This site, on a SiaC family regulatory phosphoprotein domain-containing protein from Bacteroidota, posed a problem of mixed chemistry. Its helices presented leucines among arginine, lysine and glutamate side chains, next to largely polar loops. An antibody Fv had to cover the nonpolar surface while leaving the charged and polar groups either a partner or access to water.

Target sequence: MQKLEISATDLTPDVLLDATTRTFKFEGRSVSDNPEEFFKPIQAWFNEYVKKPNPVTVLVTRFEYVNTATQRELLNILKLLEPVAGAKVVWQFLEDDEDMEECGQELEQLTSVAFEFQVY

Starting Fv: VH: QVQLQQSGPRLVRPSQTLSLTCAISGDSIDDDFTVENWIRQSPSRGLEWLGYTLYYSKRKNDYAVSVKSRITVNPDTSRNQFTLQLNSVTPEDTALYYCARGEMYEPLHYWGQGTLVTVSS VL: QSALTQPASVSGSPGQSITISCTGTSSDVSRYNDVSWYQQHPDKAPKVLLYYNSRRPSGVSSRFSGSKSGNTASLTISGLQAEDQADYHCSSEVLLGKDVFGGGTKLTVL

Modelled complex:
Amino acid sequence: MQKLEISATDLTPDVLLDATTRTFKFEGRSVSDNPEEFFKPIQAWFNEYVKKPNPVTVLVTRFEYVNTATQRELLNILKLLEPVAGAKVVWQFLEDDEDMEECGQELEQLTSVAFEFQVY
Amino acid sequence: QVQLQQSGPRLVRPSQTLSLTCAISGDSIDDDFTVENWIRQSPSRGLEWLGYTLYYSKRKNDYAVSVKSRITVNPDTSRNQFTLQLNSVTPEDTALYYCARGEMYEPLHYWGQGTLVTVSS
Amino acid sequence: QSALTQPASVSGSPGQSITISCTGTSSDVSRYNDVSWYQQHPDKAPKVLLYYNSRRPSGVSSRFSGSKSGNTASLTISGLQAEDQADYHCSSEVLLGKDVFGGGTKLTVL
Repeated sequence: MQKLEISATDLTPDVLLDATTRTFKFEGRSVSDNPEEFFKPIQAWFNEYVKKPNPVTVLVTRFEYVNTATQRELLNILKLLEPVAGAKVVWQFLEDDEDMEECGQELEQLTSVAFEFQVY
Repeated sequence: QVQLQQSGPRLVRPSQTLSLTCAISGDSIDDDFTVENWIRQSPSRGLEWLGYTLYYSKRKNDYAVSVKSRITVNPDTSRNQFTLQLNSVTPEDTALYYCARGEMYEPLHYWGQGTLVTVSS
Repeated sequence: QSALTQPASVSGSPGQSITISCTGTSSDVSRYNDVSWYQQHPDKAPKVLLYYNSRRPSGVSSRFSGSKSGNTASLTISGLQAEDQADYHCSSEVLLGKDVFGGGTKLTVL
């Protein structure tokens, strides 16, 4: 499966999805008012990945900002990961960023995917 | 095509229970991440969210702190409906009551027609 | 007191632009929680006008635009028309689908 690599912009995060190196990460800002176009190839990548997933899937997220529209897109991705055995999210947030921690906690409550919360 | 139709009484006596029903057509109450809400409106308070029933593979309900001790929102999946039950009402509960539906992380796109409820003796 | 603060009323003349503000705490209108706007005509249910701060649903005129800066969201109505006379409510989804509404703004078109 080919890797998906997207460079960050002012409005969109860095993305690296590579099953071969076991790297699945989002990093930076996601503040577009209409992120559907940005997340479309990411959703498609995960749709294909979950047909033959790695034994362990660890999605690492390090957001400085996510808006509500992005939270909807993240929820859609997490629903794809629910049936994947061994899938988990490492939700990284800055020390004292209570809003980002709560964002991760909301997504954890809405899905059956395991979460680990890390300060960076 | 989604429509919300409200029913219930317009007059309730103080200390009694207010019960309202919202019927959903054109979609299922059990669709993933759907949120079915009760909201009321009065001149003194404006729009006030009261509570919801939320589905995401399982059912969760939650309520506004101001009414949490007196309120229940009950889904009825067999009839594709949800109800509001507000106990021990006072004249302060007089308001126009709305049901409304949306999805998580989206606004309330669908509203019922509203039911004006008066609480008086 | 309301967690989201709006002016009680605003007015404008046909053809003018007006702006309605919605200000909250960081947890209500924060960098993570987008604001929605509802238009409500007399005796009608509210209708979504904008969401995700600035996104218009199908069928909503481009005269309505929105933005968010810090803890303040703004609704701008350009080319004001008589039918814009209505109440306008902001809202934010603060936790797990819970909605918080502003106090509402009555727009009068003179």

All structures were generated computationally, and the effects on binding were predicted from them, not measured. Numbering is sequential along each chain. Binder residues are marked heavy or light, and the baseline is the best design at the start of a round.

## Round 1: heavy K58L

When heavy K58L was introduced into the starting design, predicted binding declined. Neither the lysine nor the leucine at this CDR-H2 position kept a steady contact with the target, so the contacts did not explain the loss. The substitution was dropped.

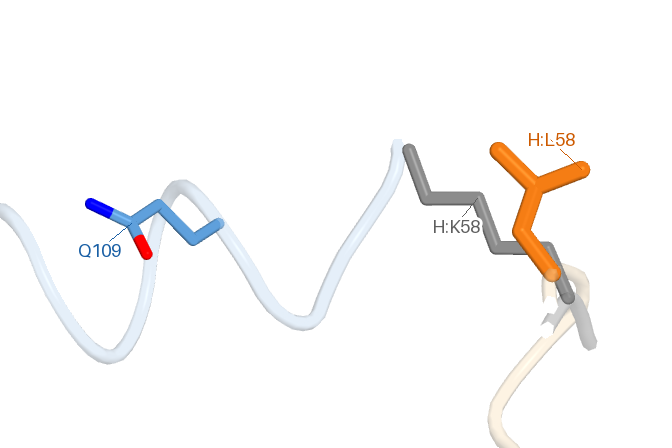
Heavy K58L is shown with target Q109, with the old side chain in gray, the new one in orange and the target residue in blue. Throughout, dashed lines are the polar contacts of just the one model drawn; the text counts only contacts that most of the models share.

## Round 2: heavy F33K + heavy Y105V

With heavy F33K + heavy Y105V, the Fv was predicted to bind about as well as before, and the baseline stayed. In CDR-H1, heavy F33 had rested against target L75 and K79, whereas the lysine hydrogen-bonded to target N76. In CDR-H3, heavy Y105 had filled a patch formed by target T68, Q71, R72, L75, L107 and L110, where the smaller valine made no lasting contact.

Heavy E103 lost its salt bridge to target R72, but heavy L54 reached target L110 and heavy Y56 gained hydrogen bonds to target N76. These gains may have offset the missing ring.

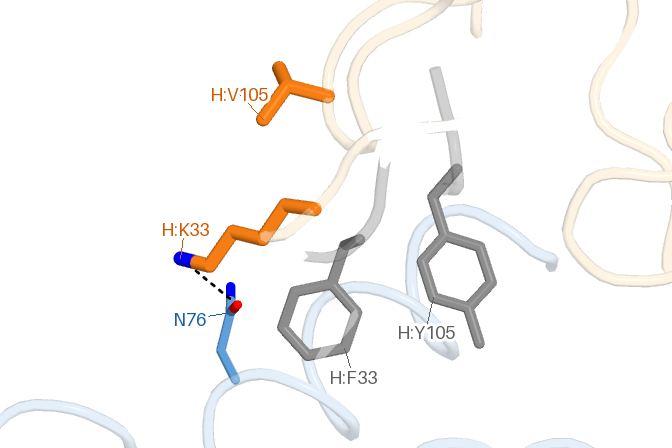
Heavy F33K + heavy Y105V are shown with target N76, the old binder overlaid on the new pose.

## Round 3: heavy F33W + light D34E

With heavy F33W + light D34E in place, modelled binding fell far below the baseline, and both were discarded. The tryptophan lay against target R72, L75 and N76, no longer touching target K79, and heavy D32 lost its salt bridge to that lysine. In CDR-L1, the glutamate preserved the aspartate's hydrogen bonds to the backbone of target T68 and A69, but light D28 now sat near the similarly charged target D99. Poorer charge pairing may have contributed, though neither substitution was tested alone.

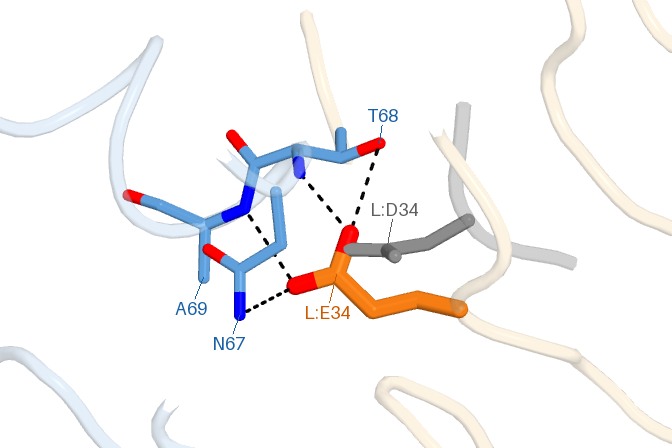
Light D34E is shown with target N67, T68 and A69.

## Round 4: heavy Y105N + light R31Y

For heavy Y105N + light R31Y, binding was expected to fall sharply, so the baseline stood. The pair removed both the heavy Y105 ring that covered the target's leucines and the charge with which light R31, in CDR-L1, paired with target D97. Either loss could have mattered, but the variant could not be placed reliably on the target, leaving its contacts unknown.

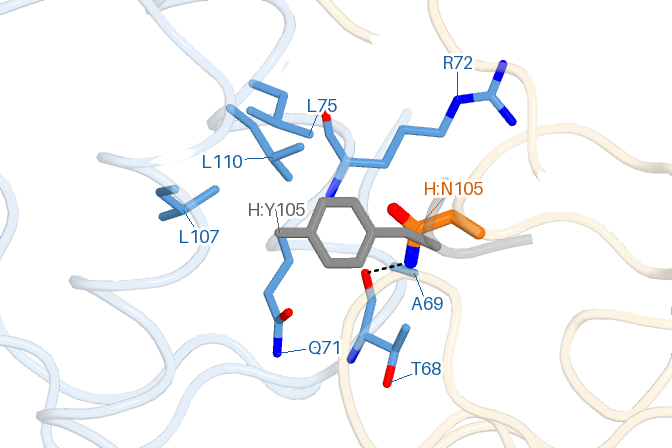
Heavy Y105N is shown with target T68, A69, Q71, R72, L75, L107 and L110.

## Round 5: light Y52M

The light Y52M variant was predicted to bind far worse and was set aside. The CDR-L2 tyrosine had covered target T68 and A69, while the methionine only grazed target E36 and R72. The Fv shifted, gaining a salt bridge from heavy K60 to target E106 but losing those from heavy D32 to target K79 and heavy E103 to target R72. A flat, rigid ring probably seated the light chain on these small residues better than a flexible side chain could.

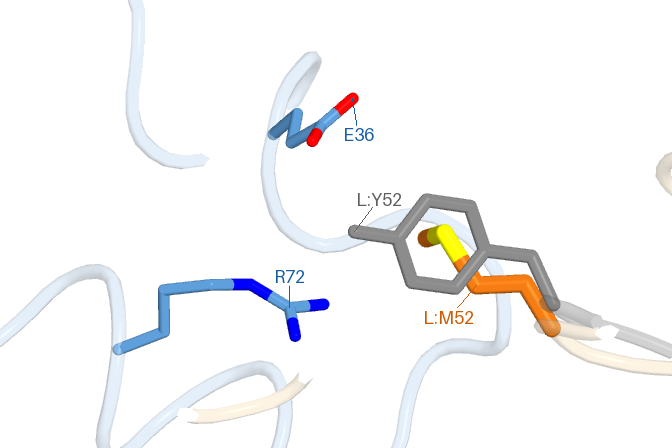
Light Y52M is shown with target E36 and R72, the old binder overlaid on the new pose.

## Round 6: heavy Y105W

When heavy Y105W was introduced, computed binding declined steeply, and the tyrosine was retained. Tryptophan touched the same patch and added a hydrogen bond to target Q71, but the pose moved. Heavy D32 lost its salt bridge to target K79, and target E106 gained both a partner in heavy K60 and a like-charged neighbour in heavy D62. In this background, accommodating the larger ring seemed to cost more than it returned.

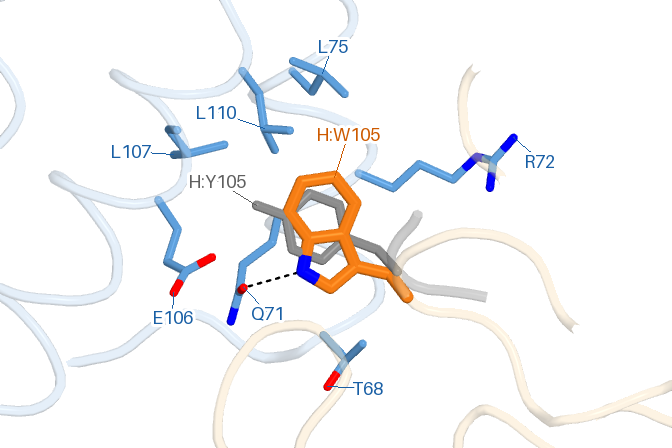
Heavy Y105W is shown with target T68, Q71, R72, L75, E106, L107 and L110.

## Round 7: heavy F33L + heavy Y105F

With heavy F33L + heavy Y105F, the Fv ended up with weaker predicted binding, and neither was kept. The leucine touched target L75 but no longer K79, while the phenylalanine covered the tyrosine's patch plus target E106. Backbone hydrogen bonds from heavy M104 to target R72 and from light Y32 to target Q71 disappeared, suggesting that similar nonpolar coverage could not make up for lost polar contacts.

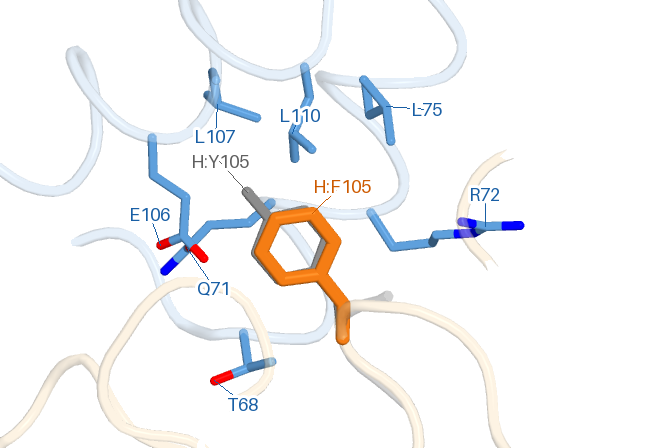
Heavy Y105F is shown with target T68, Q71, R72, L75, E106, L107 and L110.

## Round 8: heavy M104V + light D34L

With heavy M104V + light D34L in place, the Fv was predicted to outbind the baseline, and both were carried forward. The CDR-H3 valine kept the backbone hydrogen bond to target R72 and leaned on target L75 instead of L110. The leucine gave up the aspartate's hydrogen bonds to target T68 and A69 and settled against target D33, N67 and A69, where an uncharged side chain may have suited the nearby acid.

CDR-H2 also engaged further: heavy L54 met target L110, heavy S57 formed a backbone-to-backbone hydrogen bond with it, and heavy K58 bonded to the backbone of target T111. The gain could not be assigned to either substitution alone.

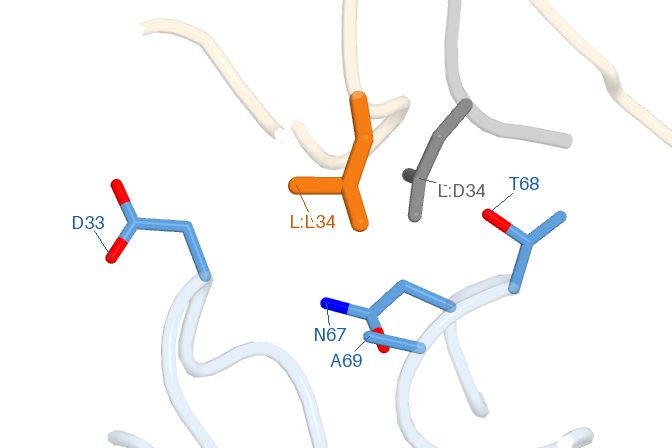
Light D34L is shown with target D33, N67, T68 and A69.

## Round 9: heavy Y56D + heavy Y105E

For heavy Y56D + heavy Y105E, binding was expected to fall far below the new baseline, and the pair was rejected. Heavy Y56, in CDR-H2, had lain against target L75, K79 and T111, and heavy Y105 against target T68, Q71, R72 and L75. No dependable pose emerged for the variant. Carboxylates are costly to strip of water, so they were plausibly poor replacements for rings around a leucine, even with basic residues nearby.

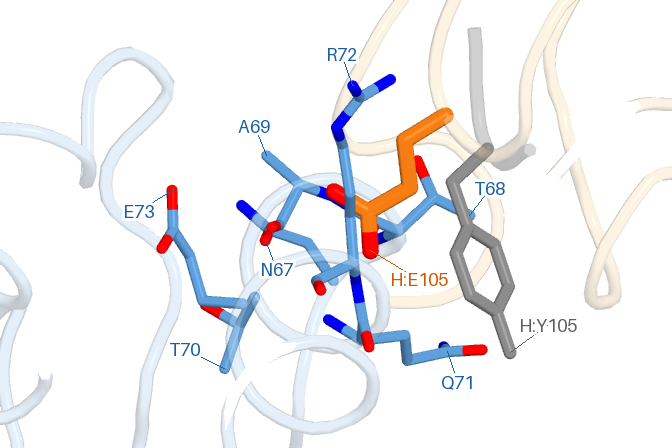
Heavy Y105E is shown with target N67 through E73, the variant overlaid on the earlier design's pose.

## Round 10: light Y32M

The light Y32M variant had weaker computed binding and was dropped. The CDR-L1 tyrosine had spanned target R29, V31 and Y65, of which methionine reached only V31 and Y65. Light V29 also lost contact with target Y65. The broad ring probably covered this loop surface better than a narrow aliphatic chain.

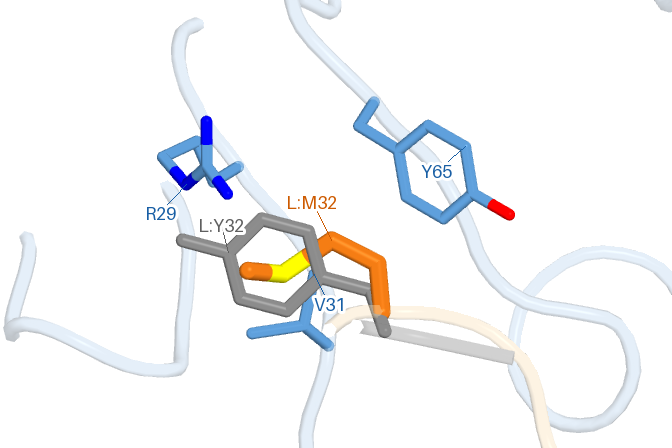
Light Y32M is shown with target R29, V31 and Y65.

## Round 11: heavy L54V + heavy Y105W

When heavy L54V + heavy Y105W were introduced, predicted binding held about steady, leaving the baseline unchanged. The CDR-H2 valine still touched target L110. Tryptophan extended the tyrosine's coverage to target L107 and L110 and hydrogen-bonded to target Q71, while heavy Y56 lost its bond to the backbone of target L75. The contrast with round 6 suggested that tolerance for tryptophan depended on its surroundings, whether the smaller valine or the round 8 substitutions.

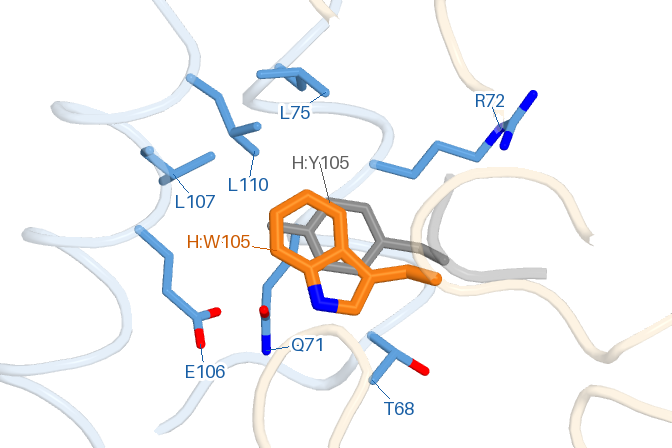
Heavy Y105W is shown with target T68, Q71, R72, L75, E106, L107 and L110.

## Round 12: heavy E106R + light Y32I

With heavy E106R + light Y32I, modelled binding ended up much as before, and neither was adopted. Heavy E106, in CDR-H3, had formed a salt bridge with target R72. The arginine paired with target E36 instead, but lay against the like-charged target R72. The isoleucine only brushed target Y65, giving up most of the tyrosine's coverage. The new salt bridge may have compensated, though the contacts did not clearly explain the even result.

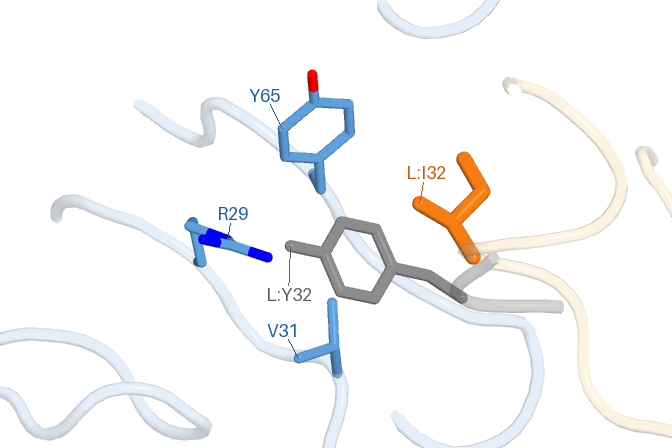
Light Y32I is shown with target R29, V31 and Y65.

## Round 13: heavy E106Y

With heavy E106Y in place, the Fv surpassed the baseline in predicted binding and replaced it. The glutamate's salt bridge to target R72 was gone, as was that of heavy E103, and the tyrosine had no persistent target contact.

The benefit was therefore probably indirect. Heavy Y56 gained a hydrogen bond to the backbone of target N76, heavy K60 a salt bridge to target E106, and light E93 a hydrogen bond to target T68. Heavy Y105 left its earlier patch and now hydrogen-bonded to target N76.

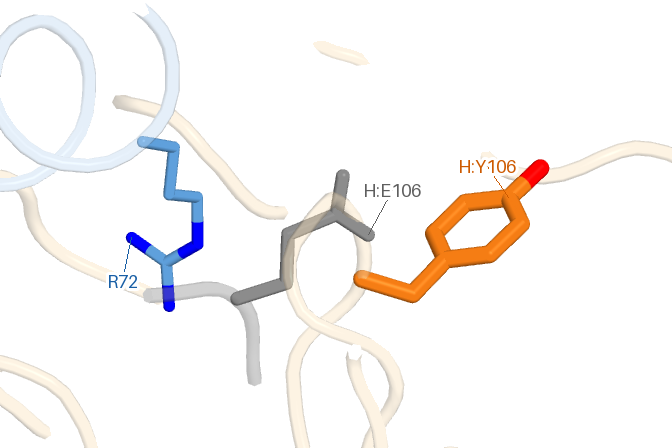
Heavy E106Y is shown with target R72.

## Round 14: heavy Y56A + heavy Y105F

For heavy Y56A + heavy Y105F, binding was expected to fall, and both tyrosines stayed. Heavy Y56 had hydrogen-bonded to target N76 and the backbone of L75 while resting on target L75 and K79, whereas alanine merely skimmed target L110. The phenylalanine, unable to bond to target N76, occupied the old patch around target L75. Heavy S57 and K58 lost their backbone pairing with target L110, pointing to a loosened CDR-H2.

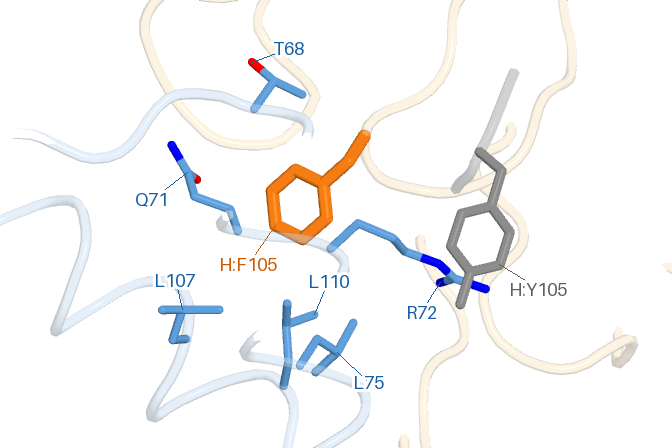
Heavy Y105F is shown with target T68, Q71, R72, L75, L107 and L110, the old binder overlaid on the new pose.

## Round 15: heavy Y105F

The variant carrying heavy Y105F alone was predicted to bind worse and was not kept. Removing just the hydroxyl exchanged the hydrogen bond to target N76 for contact with target T68, Q71, R72 and L75. Heavy Y56 also lost its bonds to target N76, and heavy S57 its backbone bond to target L110. In this baseline the hydroxyl seemed to support a wider polar network, and its loss could have accounted for much of round 14.

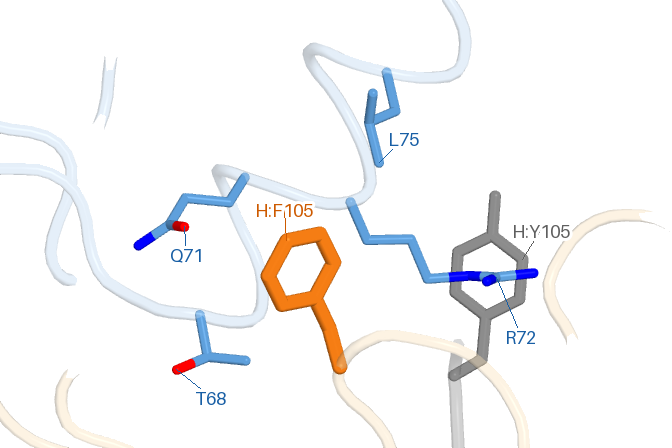
Heavy Y105F is shown with target T68, Q71, R72 and L75, the old binder overlaid on the new pose.

## Round 16: heavy K60R + heavy Y105F

When heavy K60R + heavy Y105F were introduced, computed binding declined sharply, and the baseline stood. The CDR-H2 arginine kept the salt bridge to target E106 and hydrogen-bonded to target Q109, but lacked the lysine's close fit against target E106 and L110. Phenylalanine again traded target N76 for the old patch, and heavy Y56 lost its hydrogen bonds to target L75 and N76. The larger drop than in round 15 suggested an added cost from arginine, at least in this pairing.

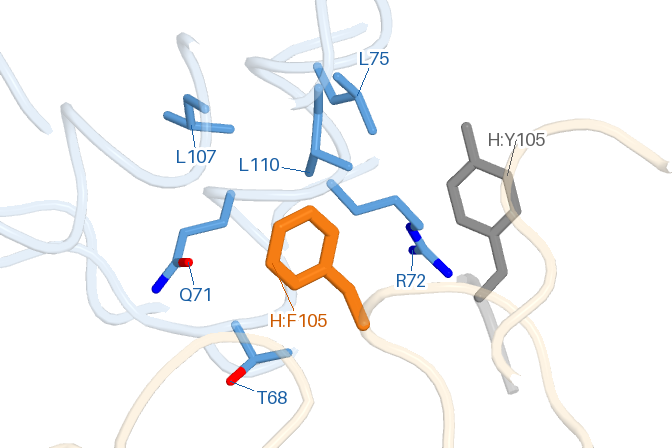
Heavy Y105F is shown with target T68, Q71, R72, L75, L107 and L110.

## The resulting design

The best design was that of round 13, carrying heavy M104V + heavy E106Y + light D34L. It was predicted to bind far better than the starting Fv, through a confidently modelled interface.

Final Fv: VH: QVQLQQSGPRLVRPSQTLSLTCAISGDSIDDDFTVENWIRQSPSRGLEWLGYTLYYSKRKNDYAVSVKSRITVNPDTSRNQFTLQLNSVTPEDTALYYCARGEVYYPLHYWGQGTLVTVSS VL: QSALTQPASVSGSPGQSITISCTGTSSDVSRYNLVSWYQQHPDKAPKVLLYYNSRRPSGVSSRFSGSKSGNTASLTISGLQAEDQADYHCSSEVLLGKDVFGGGTKLTVL

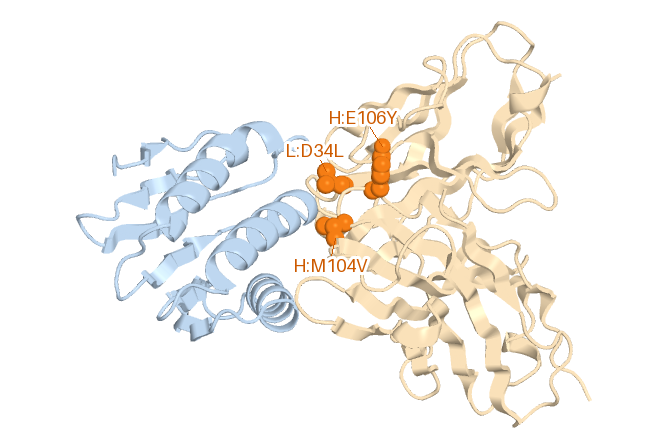
The whole final complex is shown with the target in pale blue, the binder in pale orange and the side chains that differ from the start as orange spheres.

On the heavy chain, the predictions favored tyrosines at 56 and 105, both hydrogen-bonded to target N76, with heavy Y56 also covering target L75 and K79. Target L110 was held by an aliphatic side chain at heavy 54 and by the backbone of heavy S57 and K58. Complementary charges flanked this core, with heavy D32 meeting target K79 and heavy K60 meeting target E106. Tyrosine was preferred to glutamate at heavy 106, apparently indirectly, and valine at heavy 104 was favored together with leucine at light 34.

On the light chain, the predictions favored aromatic rings at 32, over target R29, V31 and Y65, and at 52, over target A69. Light R55 and E93 supplied opposite charges for target E36 and R72, although neither was varied.

The predictions argued against methionine at light 32 or 52, leucine at heavy 58, acids at heavy 56 and 105 together, and removal of the heavy Y105 hydroxyl once it engaged target N76. Tryptophan at heavy 105 was at best neutral. Wider contact by that one side chain did not raise predicted binding, and it tended to come at the expense of neighbouring hydrogen bonds and salt bridges.